User: The target is acyl carrier protein from Hyphomicrobiales: MSEKIEAELRNVLNELGLVQDVAGEVDEDIVFADLNADSLTLMDLCVALEERYDFIVEPADVMKQATLSNLARFIATRRPERA

The starting antibody Fv, with heavy (HC) and light (LC) chains each numbered sequentially, is: VH: DVQLQESGPSLVKPSQTLSLTCSVTGDSITRRSWSWIRKFPGNRLEYMGYVSLRGTTLYNPSLKSRISITRDTSKNQYYLDLNSVTTEDTATYYCANHPGEYWGQGTLVTVSA VL: DIVLTQSPATLSVTPGNSVSLSCRASQSVNNFLHWYQQKSHESPRLLIKYASTRLSGIPSRFRGRGRGTRFRLSINSVETEDFGMYFCQQSSSLNLTFGGGTKLEIK

Reply: All structures and outcomes here are computed predictions, and real binding may differ.

User: What happens with phenylalanine in place of HC Tyr50, glutamine in place of LC Tyr50 and tryptophan in place of LC Leu94?

Reply: HC Tyr50 hydrogen-bonds to target Asp44 and the Leu40 backbone, LC Tyr50 to the Asn36 backbone, and LC Leu94 touches Ser39 and Met43. The design scores below the start. No reliable placement emerges, so the cause is unclear.

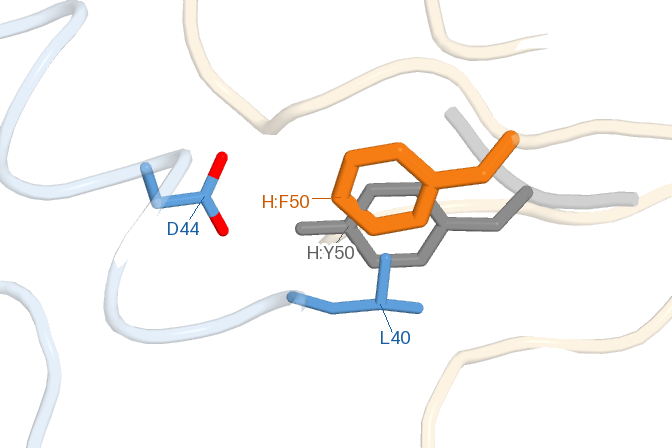
Phenylalanine in place of HC Tyr50 near Leu40 and Asp44, with old side chains gray, new orange and target residues blue. Dashes in these pictures mark polar contacts in a single prediction; some don't hold up in repeat predictions, and the text doesn't count them.

User: And tyrosine in place of both HC Arg54 and LC Phe32, with glycine in place of HC Leu58?

Reply: HC Arg54 forms a salt bridge with target Glu51, HC Leu58 grazes Leu40 and Met43, and LC Phe32 covers Asn36 through Asp38. Predicted affinity holds level, so the start stays. HC Tyr54 meets Leu16, Asp44, Val47 and Ala48, and LC Tyr32 bonds to the Ala37 backbone, perhaps offsetting the lost bridge and HC Tyr50's lost bond to Asp44.

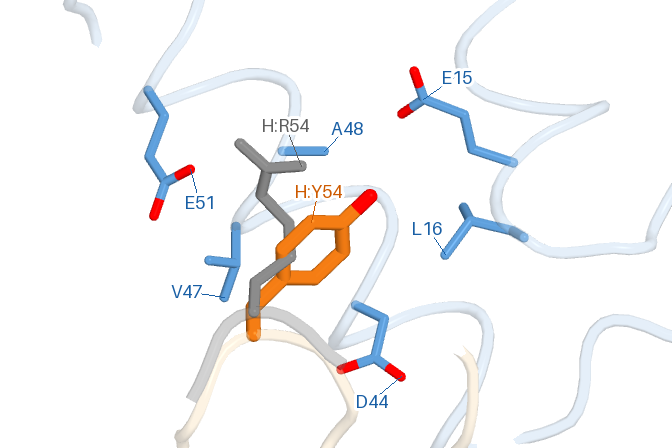
Tyrosine in place of HC Arg54 near Leu16, Val47, Ala48 and Glu51.

User: What about lysine in place of HC Tyr50, tryptophan in place of LC Leu94 and isoleucine in place of LC Leu96?

Reply: HC Tyr50 and LC Leu96 flank target Leu40, while LC Leu94 meets Ser39 and Met43. This is a large predicted loss. The complex is uncertain, but charge and bulk may suit this hydrophobic patch poorly.

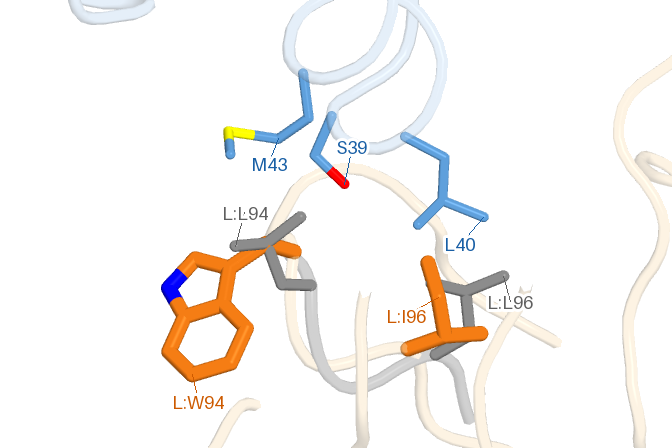
Tryptophan in place of LC Leu94 and isoleucine in place of LC Leu96 near Ser39, Leu40 and Met43.

User: Methionine in place of HC Arg54, alone?

Reply: This CDR-H2 arginine touches target Ala48 besides pairing with Glu51. The design scores about level with the start, which stays. Methionine keeps only the Ala48 contact, suggesting the salt bridge is dispensable.

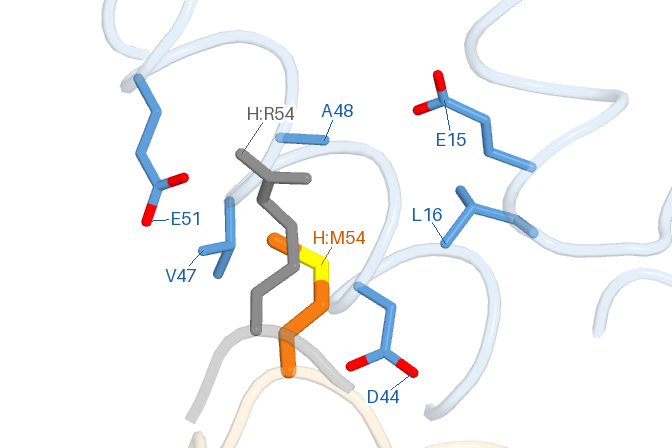
Methionine in place of HC Arg54 near Ala48 and Glu51.

User: How about valine in place of HC Ile29, lysine in place of LC Asn31 and glutamate in place of LC Thr53?

Reply: Only LC Asn31, in CDR-L1, has a steady contact, a hydrogen bond to target Asn36. Predicted affinity rises, making this the best design so far. LC Lys31 and LC Glu53 both bond to Asn36, while HC Val29 makes no lasting contact. The added bond may help, though no swap is isolated.

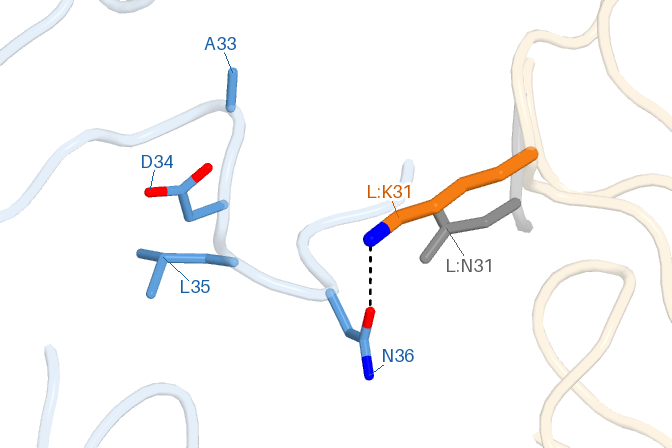
Lysine in place of LC Asn31 near Asp34, Leu35 and Asn36.

User: From there, methionine in place of HC Leu58, glutamine in place of LC Glu53 and phenylalanine in place of LC Leu94?

Reply: HC Leu58 touches target Leu40 and Met43, LC Glu53 bonds to Asn36, and LC Leu94 meets Ser39. Predicted affinity hardly moves, and the swaps are dropped. HC Met58 retains Met43 and LC Phe94 reaches Leu40, possibly balancing lost hydrogen bonds to Asn36 and Ser39.

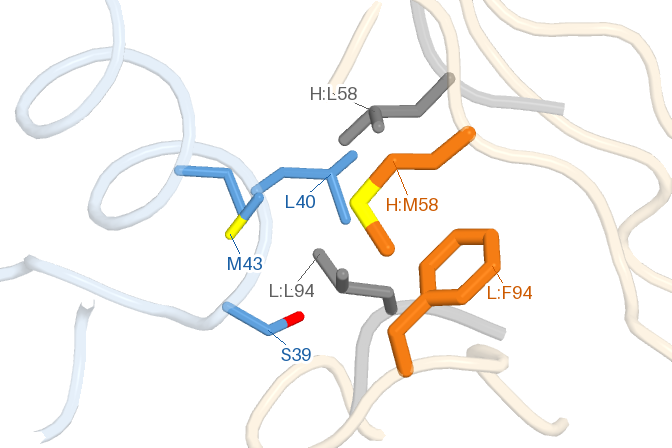
Phenylalanine in place of LC Leu94 and methionine in place of HC Leu58 near Ser39, Leu40 and Met43.

User: What of arginine in place of LC Tyr50, glycine in place of LC Ser91 and methionine in place of LC Leu94?

Reply: LC Tyr50 rests against target Asn36. In CDR-L3, Ser91 hydrogen-bonds to target Asp38 and Ser39, and Leu94 touches Ser39. The design is far inferior by the score. Its placement is unresolved, but losing the serine hydroxyl could contribute.

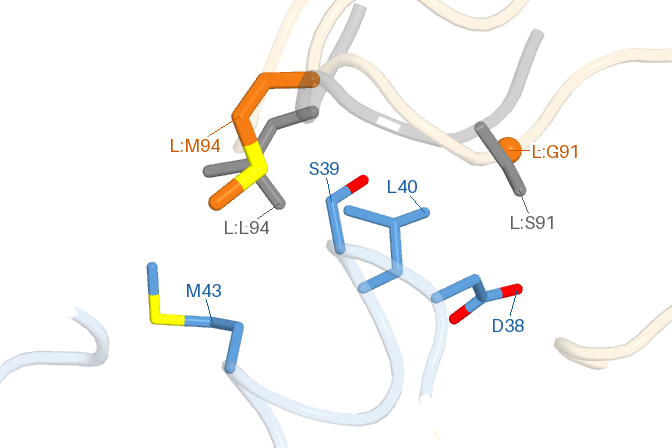
Glycine in place of LC Ser91 and methionine in place of LC Leu94 near Asp38, Ser39 and Met43.

User: And arginine in place of HC Ser52, asparagine in place of LC Ser91 and threonine in place of LC Ser92?

Reply: HC Ser52 skims target Asp44, LC Ser91 holds Asp38 and Ser39, and LC Ser92 brushes Ser39. Predicted affinity falls sharply. Without a dependable structure, crowding by the larger side chains is only a guess.

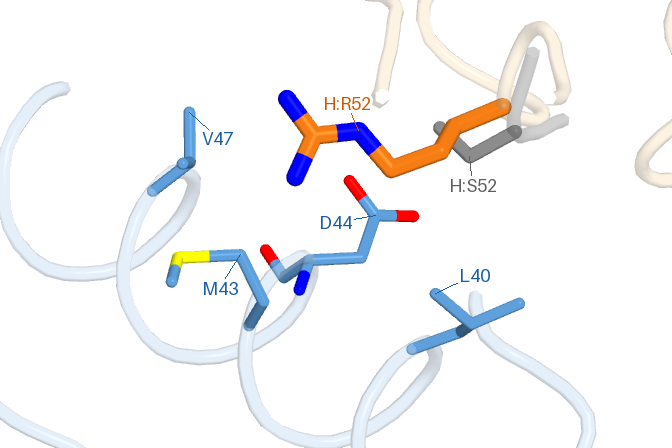
Arginine in place of HC Ser52, overlaid on the earlier design's pose, near Leu40, Met43 and Asp44.

User: What about leucine in place of HC Ser52, isoleucine in place of HC Leu53 and methionine in place of HC Arg54?

Reply: In CDR-H2, Ser52 skims target Asp44, Leu53 touches Leu16, and Arg54 pairs with Glu51. A predicted gain makes this the best design so far. HC Leu52 meets Leu40, Met43 and Asp44, HC Ile53 keeps Leu16, and HC Met54 covers Asp44, Val47 and Ala48. The backbones of the last two bond to Asp44. Methionine alone was neutral earlier, so the gain probably needs its neighbors' swaps, which may improve the fit against this helix.

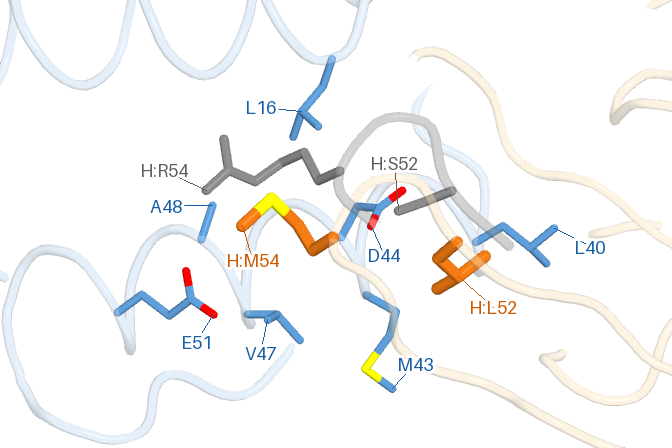
Methionine in place of HC Arg54 and leucine in place of HC Ser52 near Leu40, Asp44, Val47 and Glu51.

User: Then isoleucine in place of HC Ser33?

Reply: This CDR-H1 serine now only grazes target Asp44. The design is superior by the score and becomes the best design so far. Isoleucine settles against Leu40, probably burying more of that hydrophobic side chain.

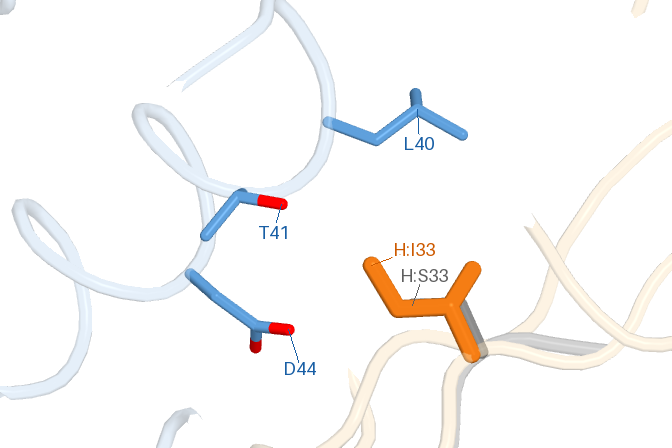
Isoleucine in place of HC Ser33 near Leu40, Thr41 and Asp44.

User: Lysine in place of both HC Ile33 and HC His98, with glycine in place of LC Ser92?

Reply: HC Ile33 and HC His98, in CDR-H3, touch target Leu40, and the histidine also bonds to Asp38. LC Ser92 brushes Ser39. The design scores far below the best design so far. No trustworthy complex emerges; despite nearby aspartates, burying charges beside Leu40 may be costly.

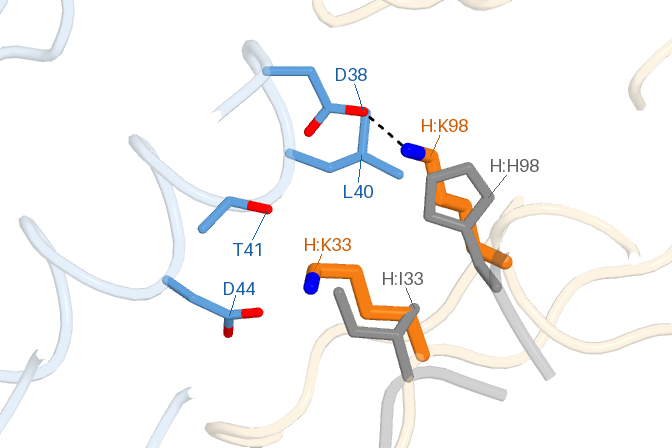
Lysine in place of HC Ile33 and HC His98 near Asp38, Leu40 and Asp44.

User: What does tyrosine in place of LC Ser91 do?

Reply: The serine bonds to target Asp38 and, through its backbone, Ser39. The predicted loss is large. Tyrosine touches Asp38 but makes neither bond, and LC Lys31 and LC Glu53 release Asn36. New contacts form elsewhere, but the ring seems too bulky here.

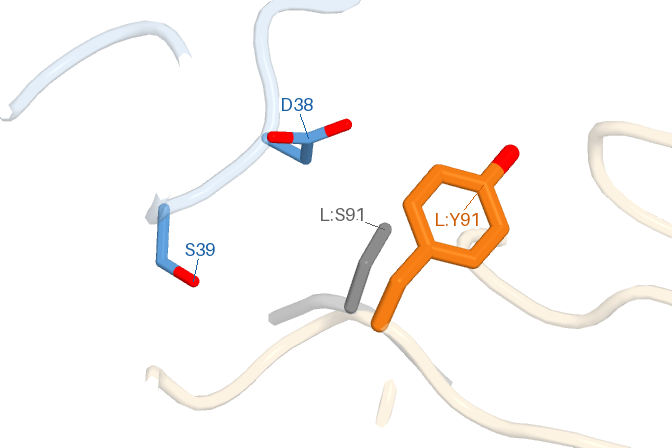
Tyrosine in place of LC Ser91 near Asp38 and Ser39.

User: And glutamate in place of LC Ser91?

Reply: The same bonds to target Asp38 and Ser39 are at stake. Predicted affinity falls steeply. The backbone bonds to Ser39 survive, but a negative charge replaces the hydrogen bond to Asp38 and likely repels it.

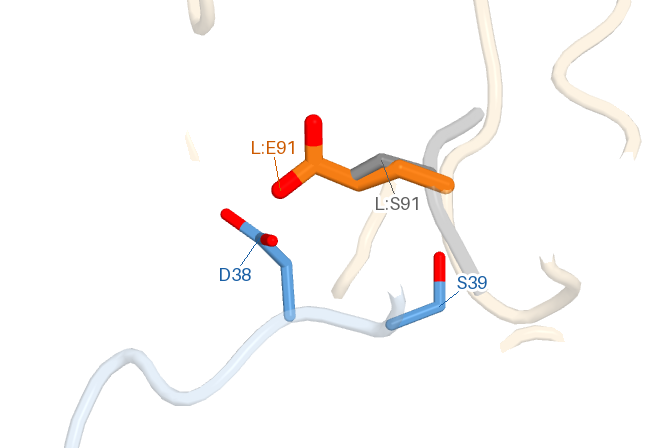
Glutamate in place of LC Ser91 near Asp38 and Ser39.

User: How about tyrosine in place of HC Ile33, and phenylalanine in place of both HC Tyr50 and LC Tyr50?

Reply: The HC pair touches target Leu40, and LC Tyr50 meets Asn36. This design is inferior by the score. Both phenylalanines keep those contacts, but HC Tyr33 trades Leu40 for Thr41 and a bond to Asp44, and HC Met54 loses Val47. Reduced hydrophobic contact may be responsible.

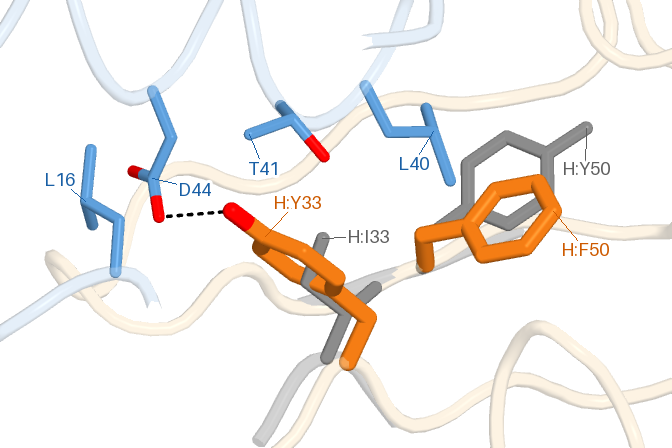
Tyrosine in place of HC Ile33 and phenylalanine in place of HC Tyr50 near Leu40, Thr41 and Asp44.

User: Phenylalanine in place of HC Tyr50, valine in place of LC Ser92 and glycine in place of LC Ser93?

Reply: HC Tyr50 touches target Leu40, LC Ser92 brushes Ser39, and the LC Ser93 backbone bonds to Ser39. The result is a predicted loss. Those contacts persist, and only LC Lys31's bond to the Leu35 backbone disappears, which explains little.

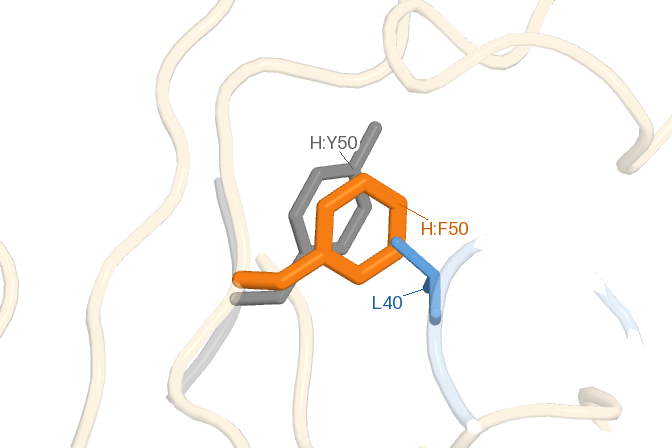
Phenylalanine in place of HC Tyr50 near Leu40.

User: And methionine in place of HC Leu58, arginine in place of LC Ser92 and glutamine in place of LC Leu96?

Reply: HC Leu58 grazes target Leu40 and Met43, LC Ser92 brushes Ser39, and LC Leu96 lies against Leu40. The design scores below the best design so far. Contacts change little, though polar LC Gln96 may be a poorer partner for Leu40.

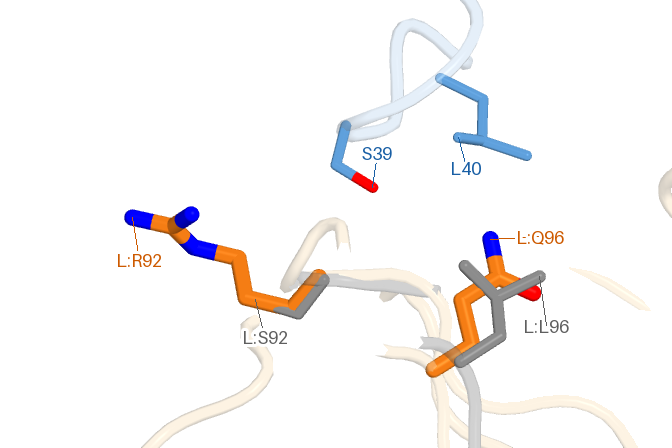
Glutamine in place of LC Leu96 and arginine in place of LC Ser92 near Ser39 and Leu40.

User: Which design is best overall?

Reply: It carries HC Val29, Ile33, Leu52, Ile53 and Met54 with LC Lys31 and Glu53, and scores far above the start: VH: DVQLQESGPSLVKPSQTLSLTCSVTGDSVTRRIWSWIRKFPGNRLEYMGYVLIMGTTLYNPSLKSRISITRDTSKNQYYLDLNSVTTEDTATYYCANHPGEYWGQGTLVTVSA VL: DIVLTQSPATLSVTPGNSVSLSCRASQSVNKFLHWYQQKSHESPRLLIKYASERLSGIPSRFRGRGRGTRFRLSINSVETEDFGMYFCQQSSSLNLTFGGGTKLEIK

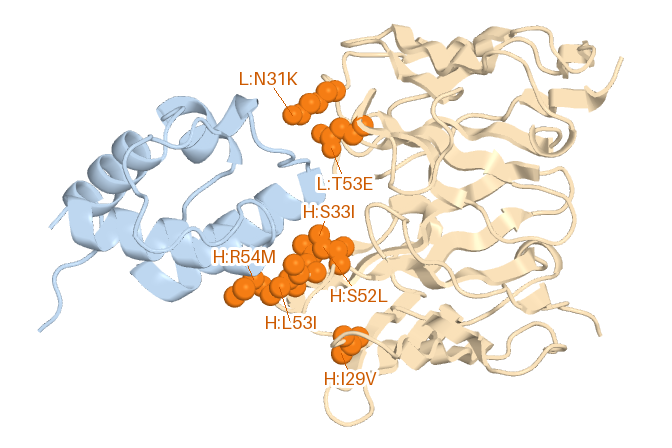
The final complex, with target pale blue, binder pale orange and changed side chains as orange spheres.

User: What does this target want from a binder?

Reply: The predictions favor enclosing target Leu40 with HC Ile33, Tyr50, Leu52 and His98 and LC Leu94 and Leu96. Along the target's helix, they favor hydrophobic side chains at HC 52 to 54, with backbone bonds to Asp44; the Glu51 salt bridge appears optional.

The target's loop suits polar partners: LC Lys31 and Glu53 for Asn36, HC His98 and a small LC Ser91 for Asp38, and the CDR-L3 backbone for Ser39, with LC Phe32 and Tyr50 lying alongside.

The clearest things to avoid are bulk or negative charge at LC 91. Designs that put charge beside Leu40 or replace HC Tyr50 also score lower, though those swaps never appear alone.